Mutating a nanobody against a multi-ubiquitin domain-containing protein

The target is a multi-ubiquitin domain-containing protein from Micrococcales.

Target sequence, possibly one domain of the protein: MSAEASKKPDNPSTYEIVVNGQLKEVPAATVTYASVGAIAFPEHAGNGDITFVITYRKAHEPKEGSLTEGGTVEVKHRGTVFNVTFTRRS

Starting nanobody, numbered sequentially rather than by an antibody scheme: EVQLQASGGGLVQAGGSLRLSCAASRSISAFWFMGWYRQAPGKQRELVASIIFKDNTYYPDSVKGRFAISRDNAENTVYLQMNSLKPEDTAVYYCNTRDNFNKQFWGQGTQVTVSS

Folding the sequences together gives this model.
Amino acid sequence: MSAEASKKPDNPSTYEIVVNGQLKEVPAATVTYASVGAIAFPEHAGNGDITFVITYRKAHEPKEGSLTEGGTVEVKHRGTVFNVTFTRRS
Amino acid sequence: EVQLQASGGGLVQAGGSLRLSCAASRSISAFWFMGWYRQAPGKQRELVASIIFKDNTYYPDSVKGRFAISRDNAENTVYLQMNSLKPEDTAVYYCNTRDNFNKQFWGQGTQVTVSS
């Protein structure tokens, strides 16, 4: 068993992911296209003129691929990596 | 089903402050996104503050340094502190949250009017 419920380990109910090279914490293993896009480009959260282009690696099955609209990724407690870009309509 | 109640708007002189509140009908700890948008007449709705998950805050340049978003999980409430208000901040302000299924919930708007 873990020794205590303090901050000694990372909270097991949170997950550490890397988005565009930056460490981020999420509260659940399942992340969505919208949430990952918003993490990477918060100024574009909910912007219908923006389409995110998201790839990932070191996830759970499937271990790597593209995250598209309506899709989800199951992330590991640590080590899952996302690369996010976007396209814009004027 | 989540209901959001936005309040705290009103008329204030330029240079003044207001604090908006957005009370949720259930726990806000389950939302990955909490944010404030505003819409002035003839303009598109724009995001003015957000918290993503635990501590990832965002502000556009137009309000950065003047607005501060915060949350109180015990009261199930999200706040927007607005300082150094300008007439161009005049708008209807809306709170928005998104759950783990990316379902969005919107509060009713609260009018903020900044006079010179």
């Amino acid at each position: 068993m873990s020794a205590e419920a303090s901050k000694k380990p990372d909270n097991p109910s949170t997950y550490e992911i890397v988005v565009n090279g930056q460490l981020k914490e999420v509260p659940a293993a399942t992340v969505t296209y919208a949430s990952v896009g918003a993490i990477a480009f918060p100024e574009h959260a909910g912007n219908g003129d923006i389409t995110f282009v998201i790839t990932y690696r070191k996830a759970h099955e499937p271990k790597e691929g593209s995250l598209t609209e309506g899709g989800t990724v199951e992330v590991k407690h640590r080590g899952t990596v996302f690369n996010v870009t976007f396209t814009r309509r004027s | 089903e989540v209901q959001l109640q936005a309040s705290g708007g009103g008329l204030v002189q330029a240079g003044g402050s207001l604090r908006l509140s957005c009370a949720a009908s259930r726990s806000i700890s389950a939302f990955w996104f909490m944010g404030w948008y505003r819409q002035a007449p003839g303009k598109q709705r724009e995001l003015v503050a957000s918290i993503i998950f635990k501590d990832n805050t965002y502000y556009p340049d137009s309000v950065k340094g003047r607005f501060a978003i915060s949350r109180d999980n015990a009261e199930n409430t999200v706040y927007l502190q607005m300082n150094s208000l300008k007439p161009e901040d005049t708008a209807v302000y809306y709170c928005n949250t998104r759950d783990n299924f990316n379902k969005q919930f919107w509060g009713q708007g609260t009018q903020v009017t900044v006079s010179s």

Every structure and effect described here comes from computational prediction, not from measurement.

The first mutant changes the nanobody's lysine 54 to proline, in CDR2. The starting design has no reliable placement on the target, so the lysine has no contacts to assign. The result is a large predicted gain, and the mutant becomes the incumbent. Pro54 rests against the target's Glu25, on a strand. Since proline cannot pair with that charge, the benefit more likely comes from its ring stiffening CDR2 in a shape that fits.

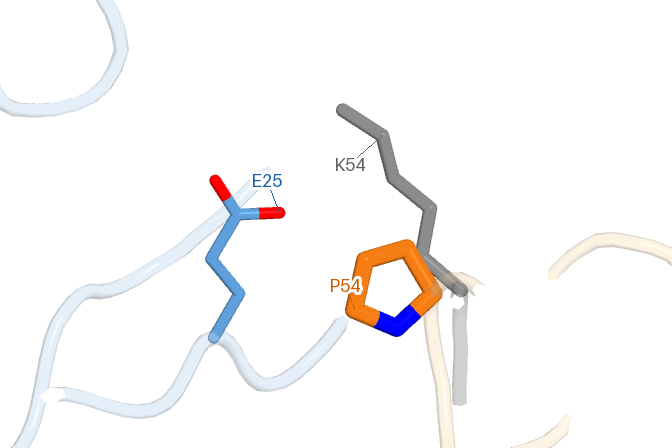
Lysine 54 to proline beside the target's Glu25, with the old side chain in gray, the new one in orange and target residues in blue. Only one of the repeated predictions is pictured each time, with dashes for its possible hydrogen bonds; the text follows the consensus of the predictions, so the two can differ.

Next comes asparagine 102 to aspartate, in CDR3, where the asparagine lies against the target's Thr32. This is computed to be favorable and is carried forward. Asp102 keeps the packing and adds a hydrogen bond to the same threonine. The two side chains are nearly identical in shape, so the carboxylate, a stronger hydrogen-bond acceptor than the amide, probably makes the difference.

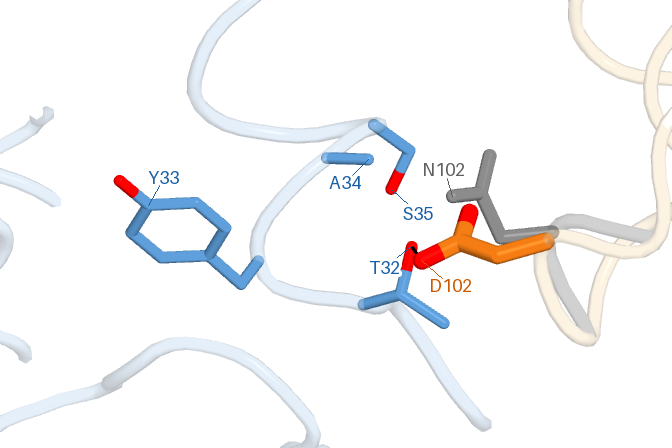
Asparagine 102 to aspartate, with the target's Thr32, Tyr33, Ala34 and Ser35.

Isoleucine 52 to arginine alters a CDR2 residue that sits on Ala38 and Ile39 of a target helix. The predicted loss is large, and the incumbent stays. Arg52 still reaches Ile39 but leaves Ala38 and brings its positive charge near the target's Lys24. Elsewhere, the nanobody's Asn100 loses the target's Ala28, while its Asp102 gains packing and a backbone hydrogen bond at the target's Ala34. Poorer hydrophobic fit and charge repulsion likely outweigh those additions.

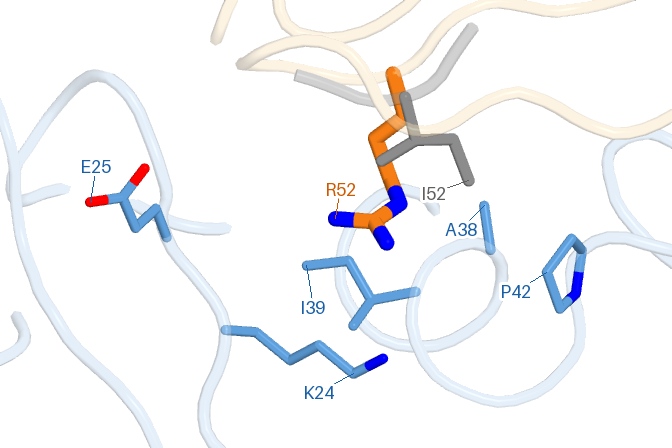
Isoleucine 52 to arginine, with the target's Lys24, Ala38 and Ile39.

One mutant combines isoleucine 28 to leucine, serine 29 to phenylalanine and alanine 30 to serine in CDR1 with asparagine 100 to proline in CDR3. Ile28 and Ser29 have no lasting contact, Ala30 grazes the target's Pro27, and Asn100 lies on the target's Ala28. The set is computed to be unfavorable and is dropped. Leu28 stays clear of the target, Phe29 and Ser30 only brush its Pro27, and Pro100 keeps the Ala28 contact. These small differences do not explain the loss or single out a mutation.

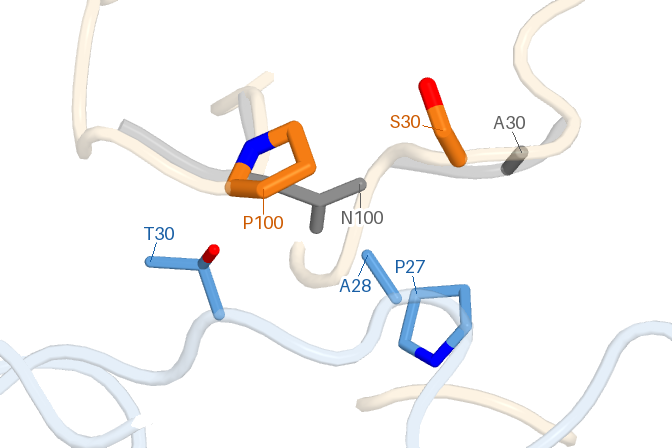
Asparagine 100 to proline and alanine 30 to serine, with the target's Pro27, Ala28 and Thr30.

Aspartate 102 to tyrosine replaces the residue that packs against and hydrogen-bonds to the target's Thr32. A large predicted loss follows, so the aspartate remains. Tyr102 leans on the target's Ala34 and makes neither interaction with Thr32. The ring seems too bulky to take over the role of a short hydrogen-bond acceptor.

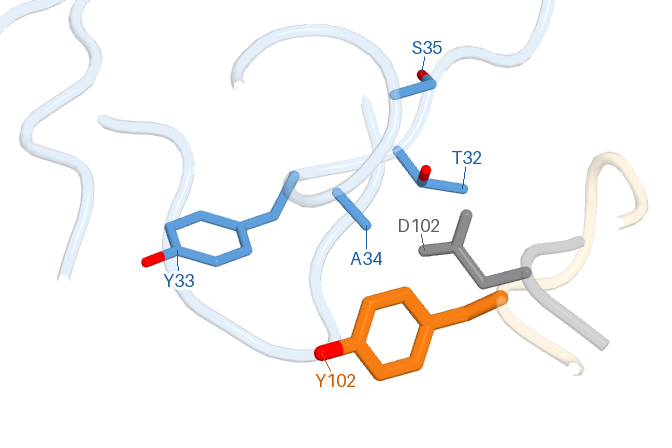
Aspartate 102 to tyrosine, with the target's Thr32 through Ser35.

In CDR1, phenylalanine 33 to serine changes a side chain that contacts the target's Ala45. The mutation is computed to be strongly unfavorable and is not kept. The mutant can no longer be placed reliably. One alanine contact seems too little to account for this, so the ring may also support the nanobody's own loops.

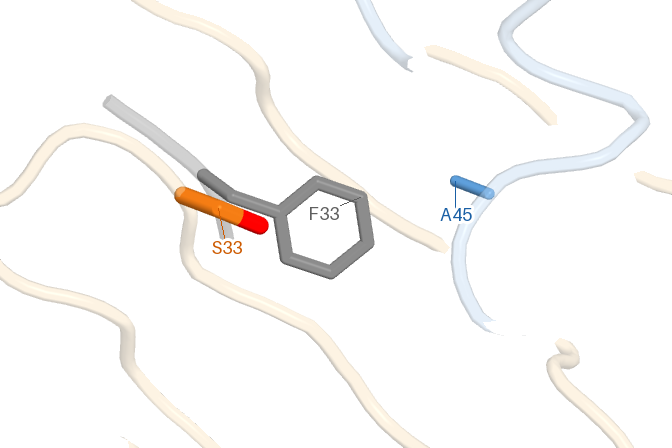
Phenylalanine 33 to serine, with the target's Ala45.

The next mutant carries isoleucine 28 to leucine, asparagine 56 to threonine, arginine 98 to lysine and asparagine 100 to proline. Ile28 and CDR2's Asn56 make no consistent contact, CDR3's Arg98 skims the target's Ala45 and Gly46, and Asn100 meets the target's Ala28. Together they give a predicted gain, and all four enter the incumbent. Leu28 and Lys98 stay off the target, Thr56 lightly touches its Pro42, and Pro100 holds its Ala28. Two unchanged nanobody residues gain packing, Trp32 on the target's Pro27 and Phe101 on its Thr30, which suggests that the loops settle more closely. No mutation can be credited alone, and Leu28 and Pro100 also appear in the earlier unfavorable set.

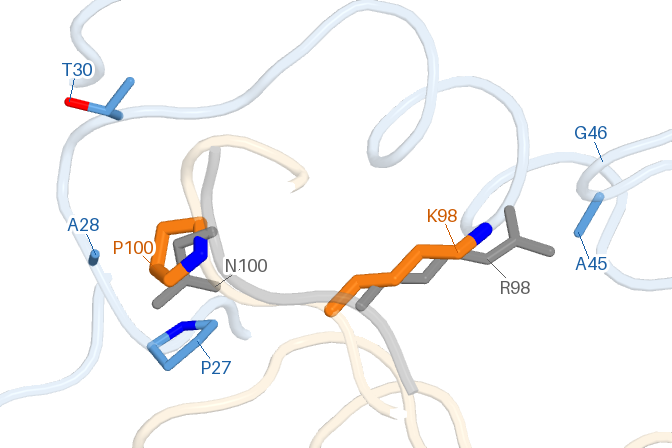
Asparagine 100 to proline and arginine 98 to lysine, with the target's Pro27, Ala28, Thr30, Ala45 and Gly46.

Phenylalanine 53 to glutamate acts on a CDR2 ring that spans the target's Thr14, Glu25, Val26 and Pro27. The mutant is rejected with a large predicted loss. No dependable binding geometry emerges. Removing a broad nonpolar surface is the likely cause, perhaps made worse by a negative charge near the target's Glu25.

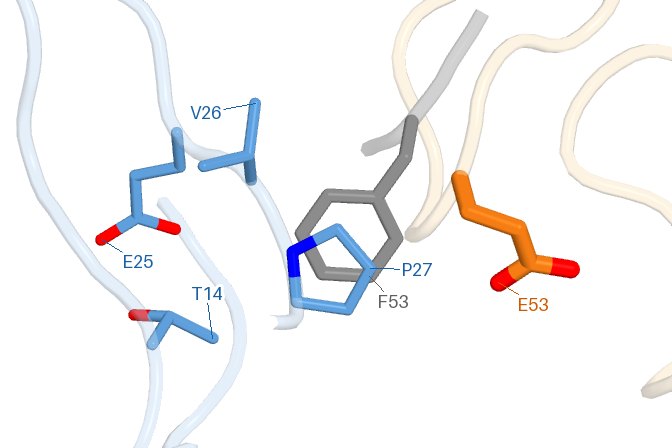
Phenylalanine 53 to glutamate, with the target's Thr14, Glu25, Val26 and Pro27.

Serine 29 to phenylalanine is now tried alone. In this incumbent the serine just reaches the target's Pro27. The change is computed to be unfavorable, and Ser29 stays. Phe29 packs against the target's Ser13, so a new contact does not guarantee an improvement. A large hydrophobic group may be poorly suited to this edge of the interface, and it may have contributed to the loss in the earlier combination containing it.

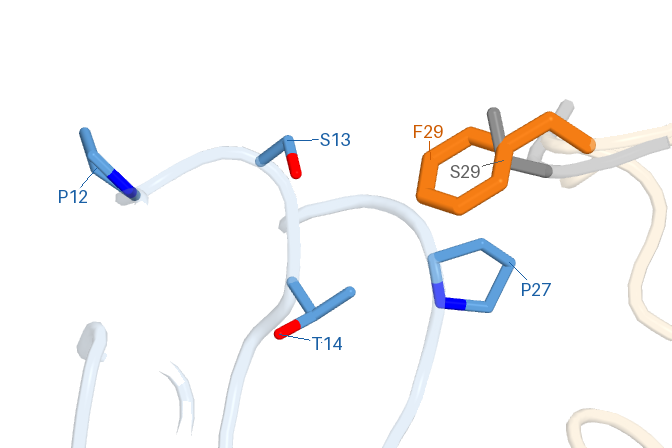
Serine 29 to phenylalanine, with the target's Pro12, Ser13, Thr14 and Pro27.

Another combination takes serine 29 to leucine, lysine 98 to arginine, proline 100 to threonine and aspartate 102 to asparagine. Ser29 grazes the target's Pro27, Lys98 has no stable partner, Pro100 sits on the target's Ala28, and Asp102 hydrogen-bonds to its Thr32. The outcome is a large predicted loss, leaving the incumbent in place. On the target, Leu29 brushes Pro27, Arg98 skims Ala45 and Gly46, and Thr100 contacts Pro27 and Ala28. Asn102 still packs on Thr32 but lacks the hydrogen bond. That fits the earlier single mutations at 102, though the other three changes may share the blame.

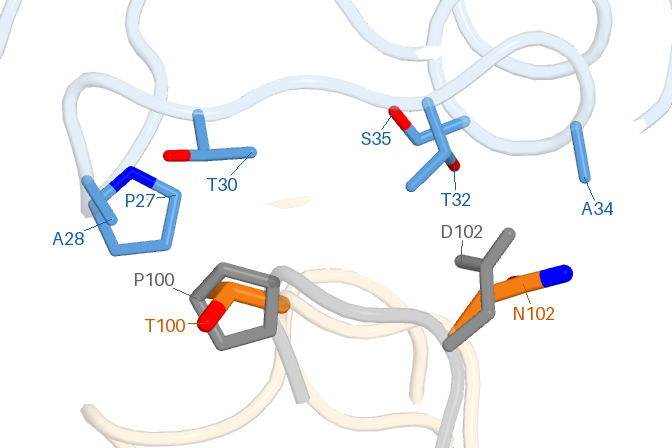
Proline 100 to threonine and aspartate 102 to asparagine, with the target's Pro27, Ala28, Thr30 and Thr32.

Phenylalanine 31 to glycine removes a CDR1 side chain at a position with only marginal contact to the target's Pro27. This gives a predicted loss and is discarded. Gly31 keeps the same faint touch, so the contacts offer no explanation. Glycine's flexibility may loosen the loop next to the nanobody's Trp32.

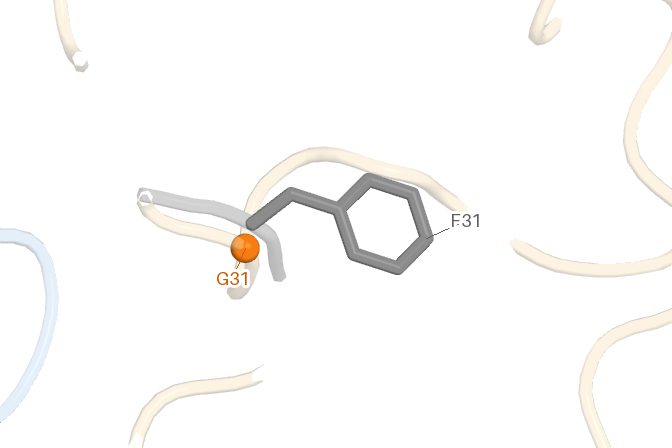
Phenylalanine 31 to glycine, with no target residue near enough to be drawn.

Serine 29 to phenylalanine, tryptophan 32 to tyrosine, proline 100 to glutamine and aspartate 102 to leucine are tested together. Trp32 covers the target's Pro27, Ala34, Ser35 and Ala38, while Ser29, Pro100 and Asp102 meet its Pro27, Ala28 and Thr32, respectively. The combination is computed to be strongly unfavorable, and none of it is retained. Its placement on the target is uncertain. A smaller ring at 32 and a side chain unable to hydrogen-bond at 102 are both plausible causes, but the effects cannot be separated.

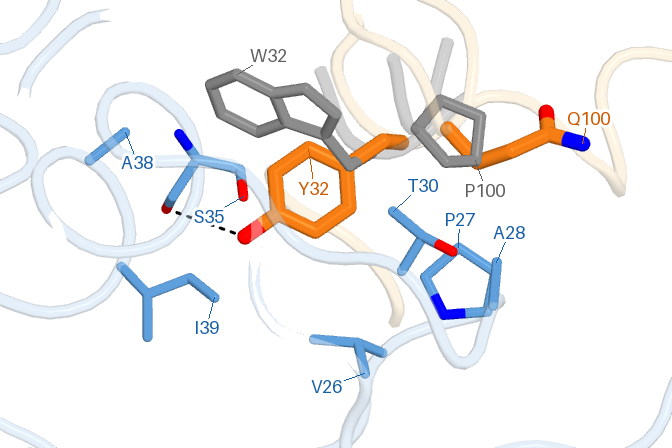
Tryptophan 32 to tyrosine and proline 100 to glutamine, with the target's Pro27, Ala28, Ser35 and Ala38.

Isoleucine 52 to asparagine changes a residue that now contacts the target's Ala38, Ile39 and Pro42. The incumbent holds, as the predicted loss is large. Asn52 forms a hydrogen bond to the backbone of the target's Ala38 but gives up the packing on all three residues. Taken with the arginine mutant, this suggests that the helical patch needs nonpolar contact, for which one hydrogen bond is a poor substitute.

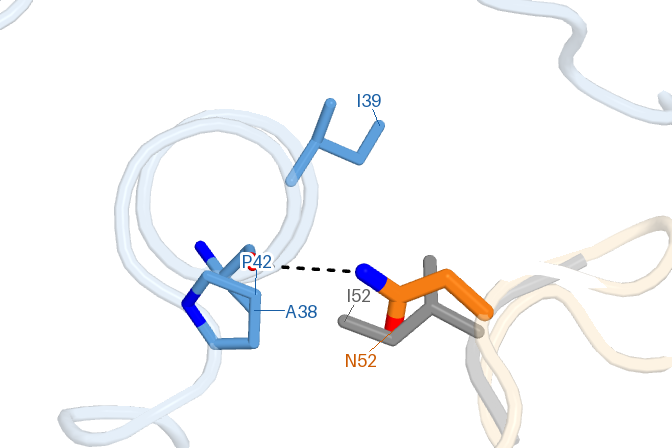
Isoleucine 52 to asparagine, with the target's Ala38, Ile39 and Pro42.

In CDR3, phenylalanine 101 to arginine replaces a ring lying against the target's Thr30. The effect is computed to be about neutral, and the incumbent keeps Phe101. Arg101 packs on the same threonine, probably through the carbon portion of its side chain. This contact apparently does not require an aromatic ring.

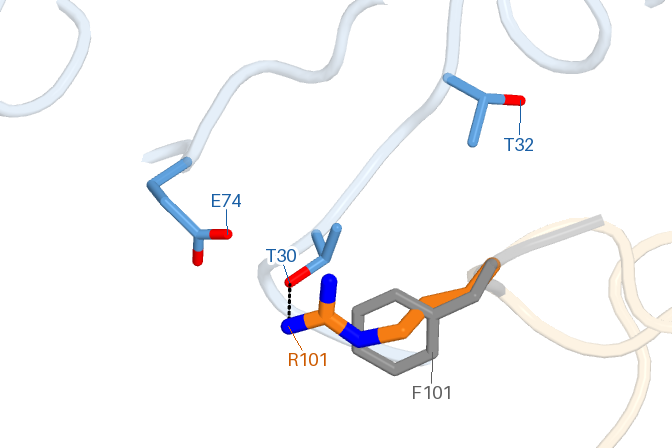
Phenylalanine 101 to arginine, with the target's Thr30, Thr32 and Glu74.

Phenylalanine 53 to leucine returns to the ring covering the target's Thr14 and Glu25 through Pro27. It brings a large predicted loss and is set aside. As with glutamate, the mutant finds no reliable position. Leucine is hydrophobic and uncharged, so the two results together point to the ring's size and flat shape as what this surface needs.

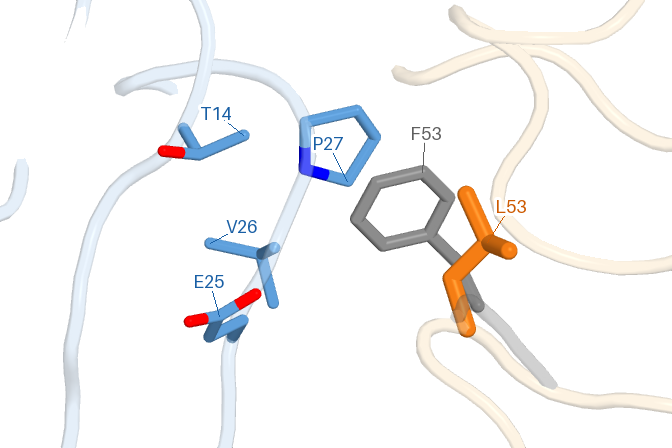
Phenylalanine 53 to leucine, with the target's Thr14, Glu25, Val26 and Pro27.

A further mutant joins serine 29 to methionine, tryptophan 32 to lysine, phenylalanine 53 to methionine and tyrosine 58 to histidine. Ser29, Trp32 and Phe53 converge on the target's Pro27, with Trp32 extending to its helix and Phe53 to its strand. Tyr58, in CDR2, lies on the target's Pro42 and Glu43. The set is computed to be strongly unfavorable and is not adopted. The modelled complex is too uncertain to assign contacts. Replacing three interface aromatics at once probably removes too much packing, although no individual share can be assigned.

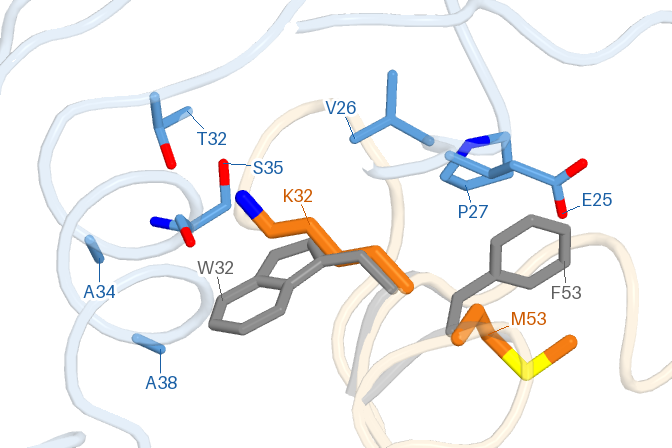
Tryptophan 32 to lysine and phenylalanine 53 to methionine, overlaid on the incumbent's pose, with the target's Glu25, Pro27, Ala34, Ser35 and Ala38.

Tryptophan 32 to glutamine changes only the side chain bridging the target's Pro27 and its helical Ala34, Ser35 and Ala38. The predicted loss is large, so the tryptophan stays. Here too the nanobody has no well-defined placement. A broad, rigid ring can cover these small residues in a way that a flexible polar chain probably cannot, consistent with both combinations that replace it.

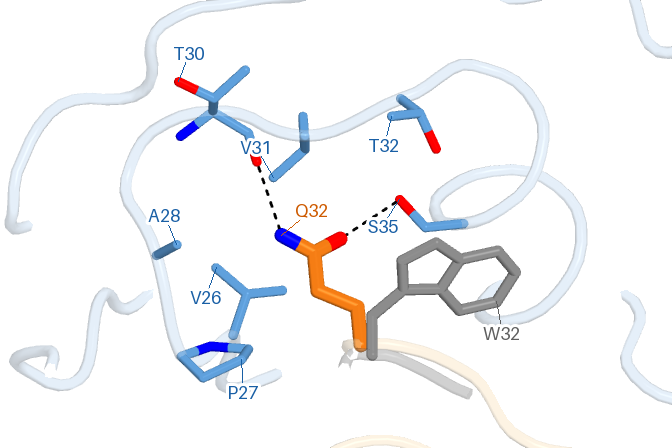
Tryptophan 32 to glutamine, with the target's Pro27, Thr32 and Ser35.

The best design overall is the incumbent carrying Leu28, Pro54, Thr56, Lys98, Pro100 and Asp102. It shows a large predicted gain over the start, and its interface is modelled with confidence.

Final sequence: EVQLQASGGGLVQAGGSLRLSCAASRSLSAFWFMGWYRQAPGKQRELVASIIFPDTTYYPDSVKGRFAISRDNAENTVYLQMNSLKPEDTAVYYCNTKDPFDKQFWGQGTQVTVSS

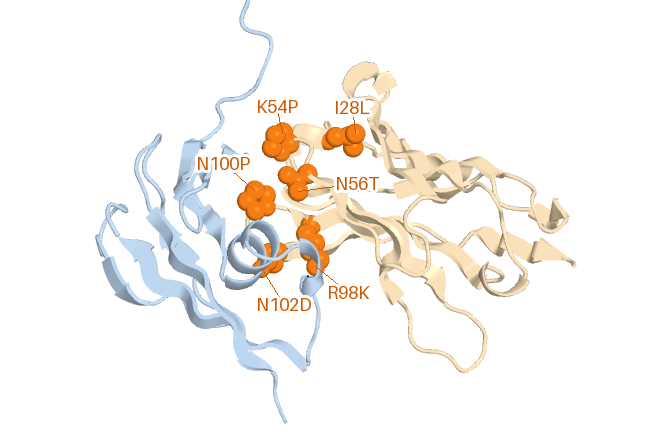
The whole final complex, with the target in pale blue, the nanobody in pale orange and side chains that differ from the start as orange spheres.

Against this target, the predictions favor shaped hydrophobic packing supported by one well-placed hydrogen bond. They favor a large aromatic at nanobody position 32, tryptophan being the best tried, between the target's Pro27 and its helix, and phenylalanine at 53 across the target's Thr14 and Glu25 through Pro27. Position 52 suits a nonpolar side chain such as isoleucine against the target's Ala38, Ile39 and Pro42. Proline is preferred to lysine at 54, by the target's Glu25, and aspartate is preferred at 102, where it hydrogen-bonds to the target's Thr32.

The nanobody's Tyr58, on the target's Pro42 and Glu43, and Pro100, on its Ala28, also carry the interface, though neither is tested alone. Position 101 accepts phenylalanine or arginine against the target's Thr30. The predictions argue against polar or charged residues at 52, smaller side chains at 32 or 53, bulky rings at 29 or 102, and trimming the nanobody's Phe31 or Phe33, which appear to matter more than their sparse contacts suggest.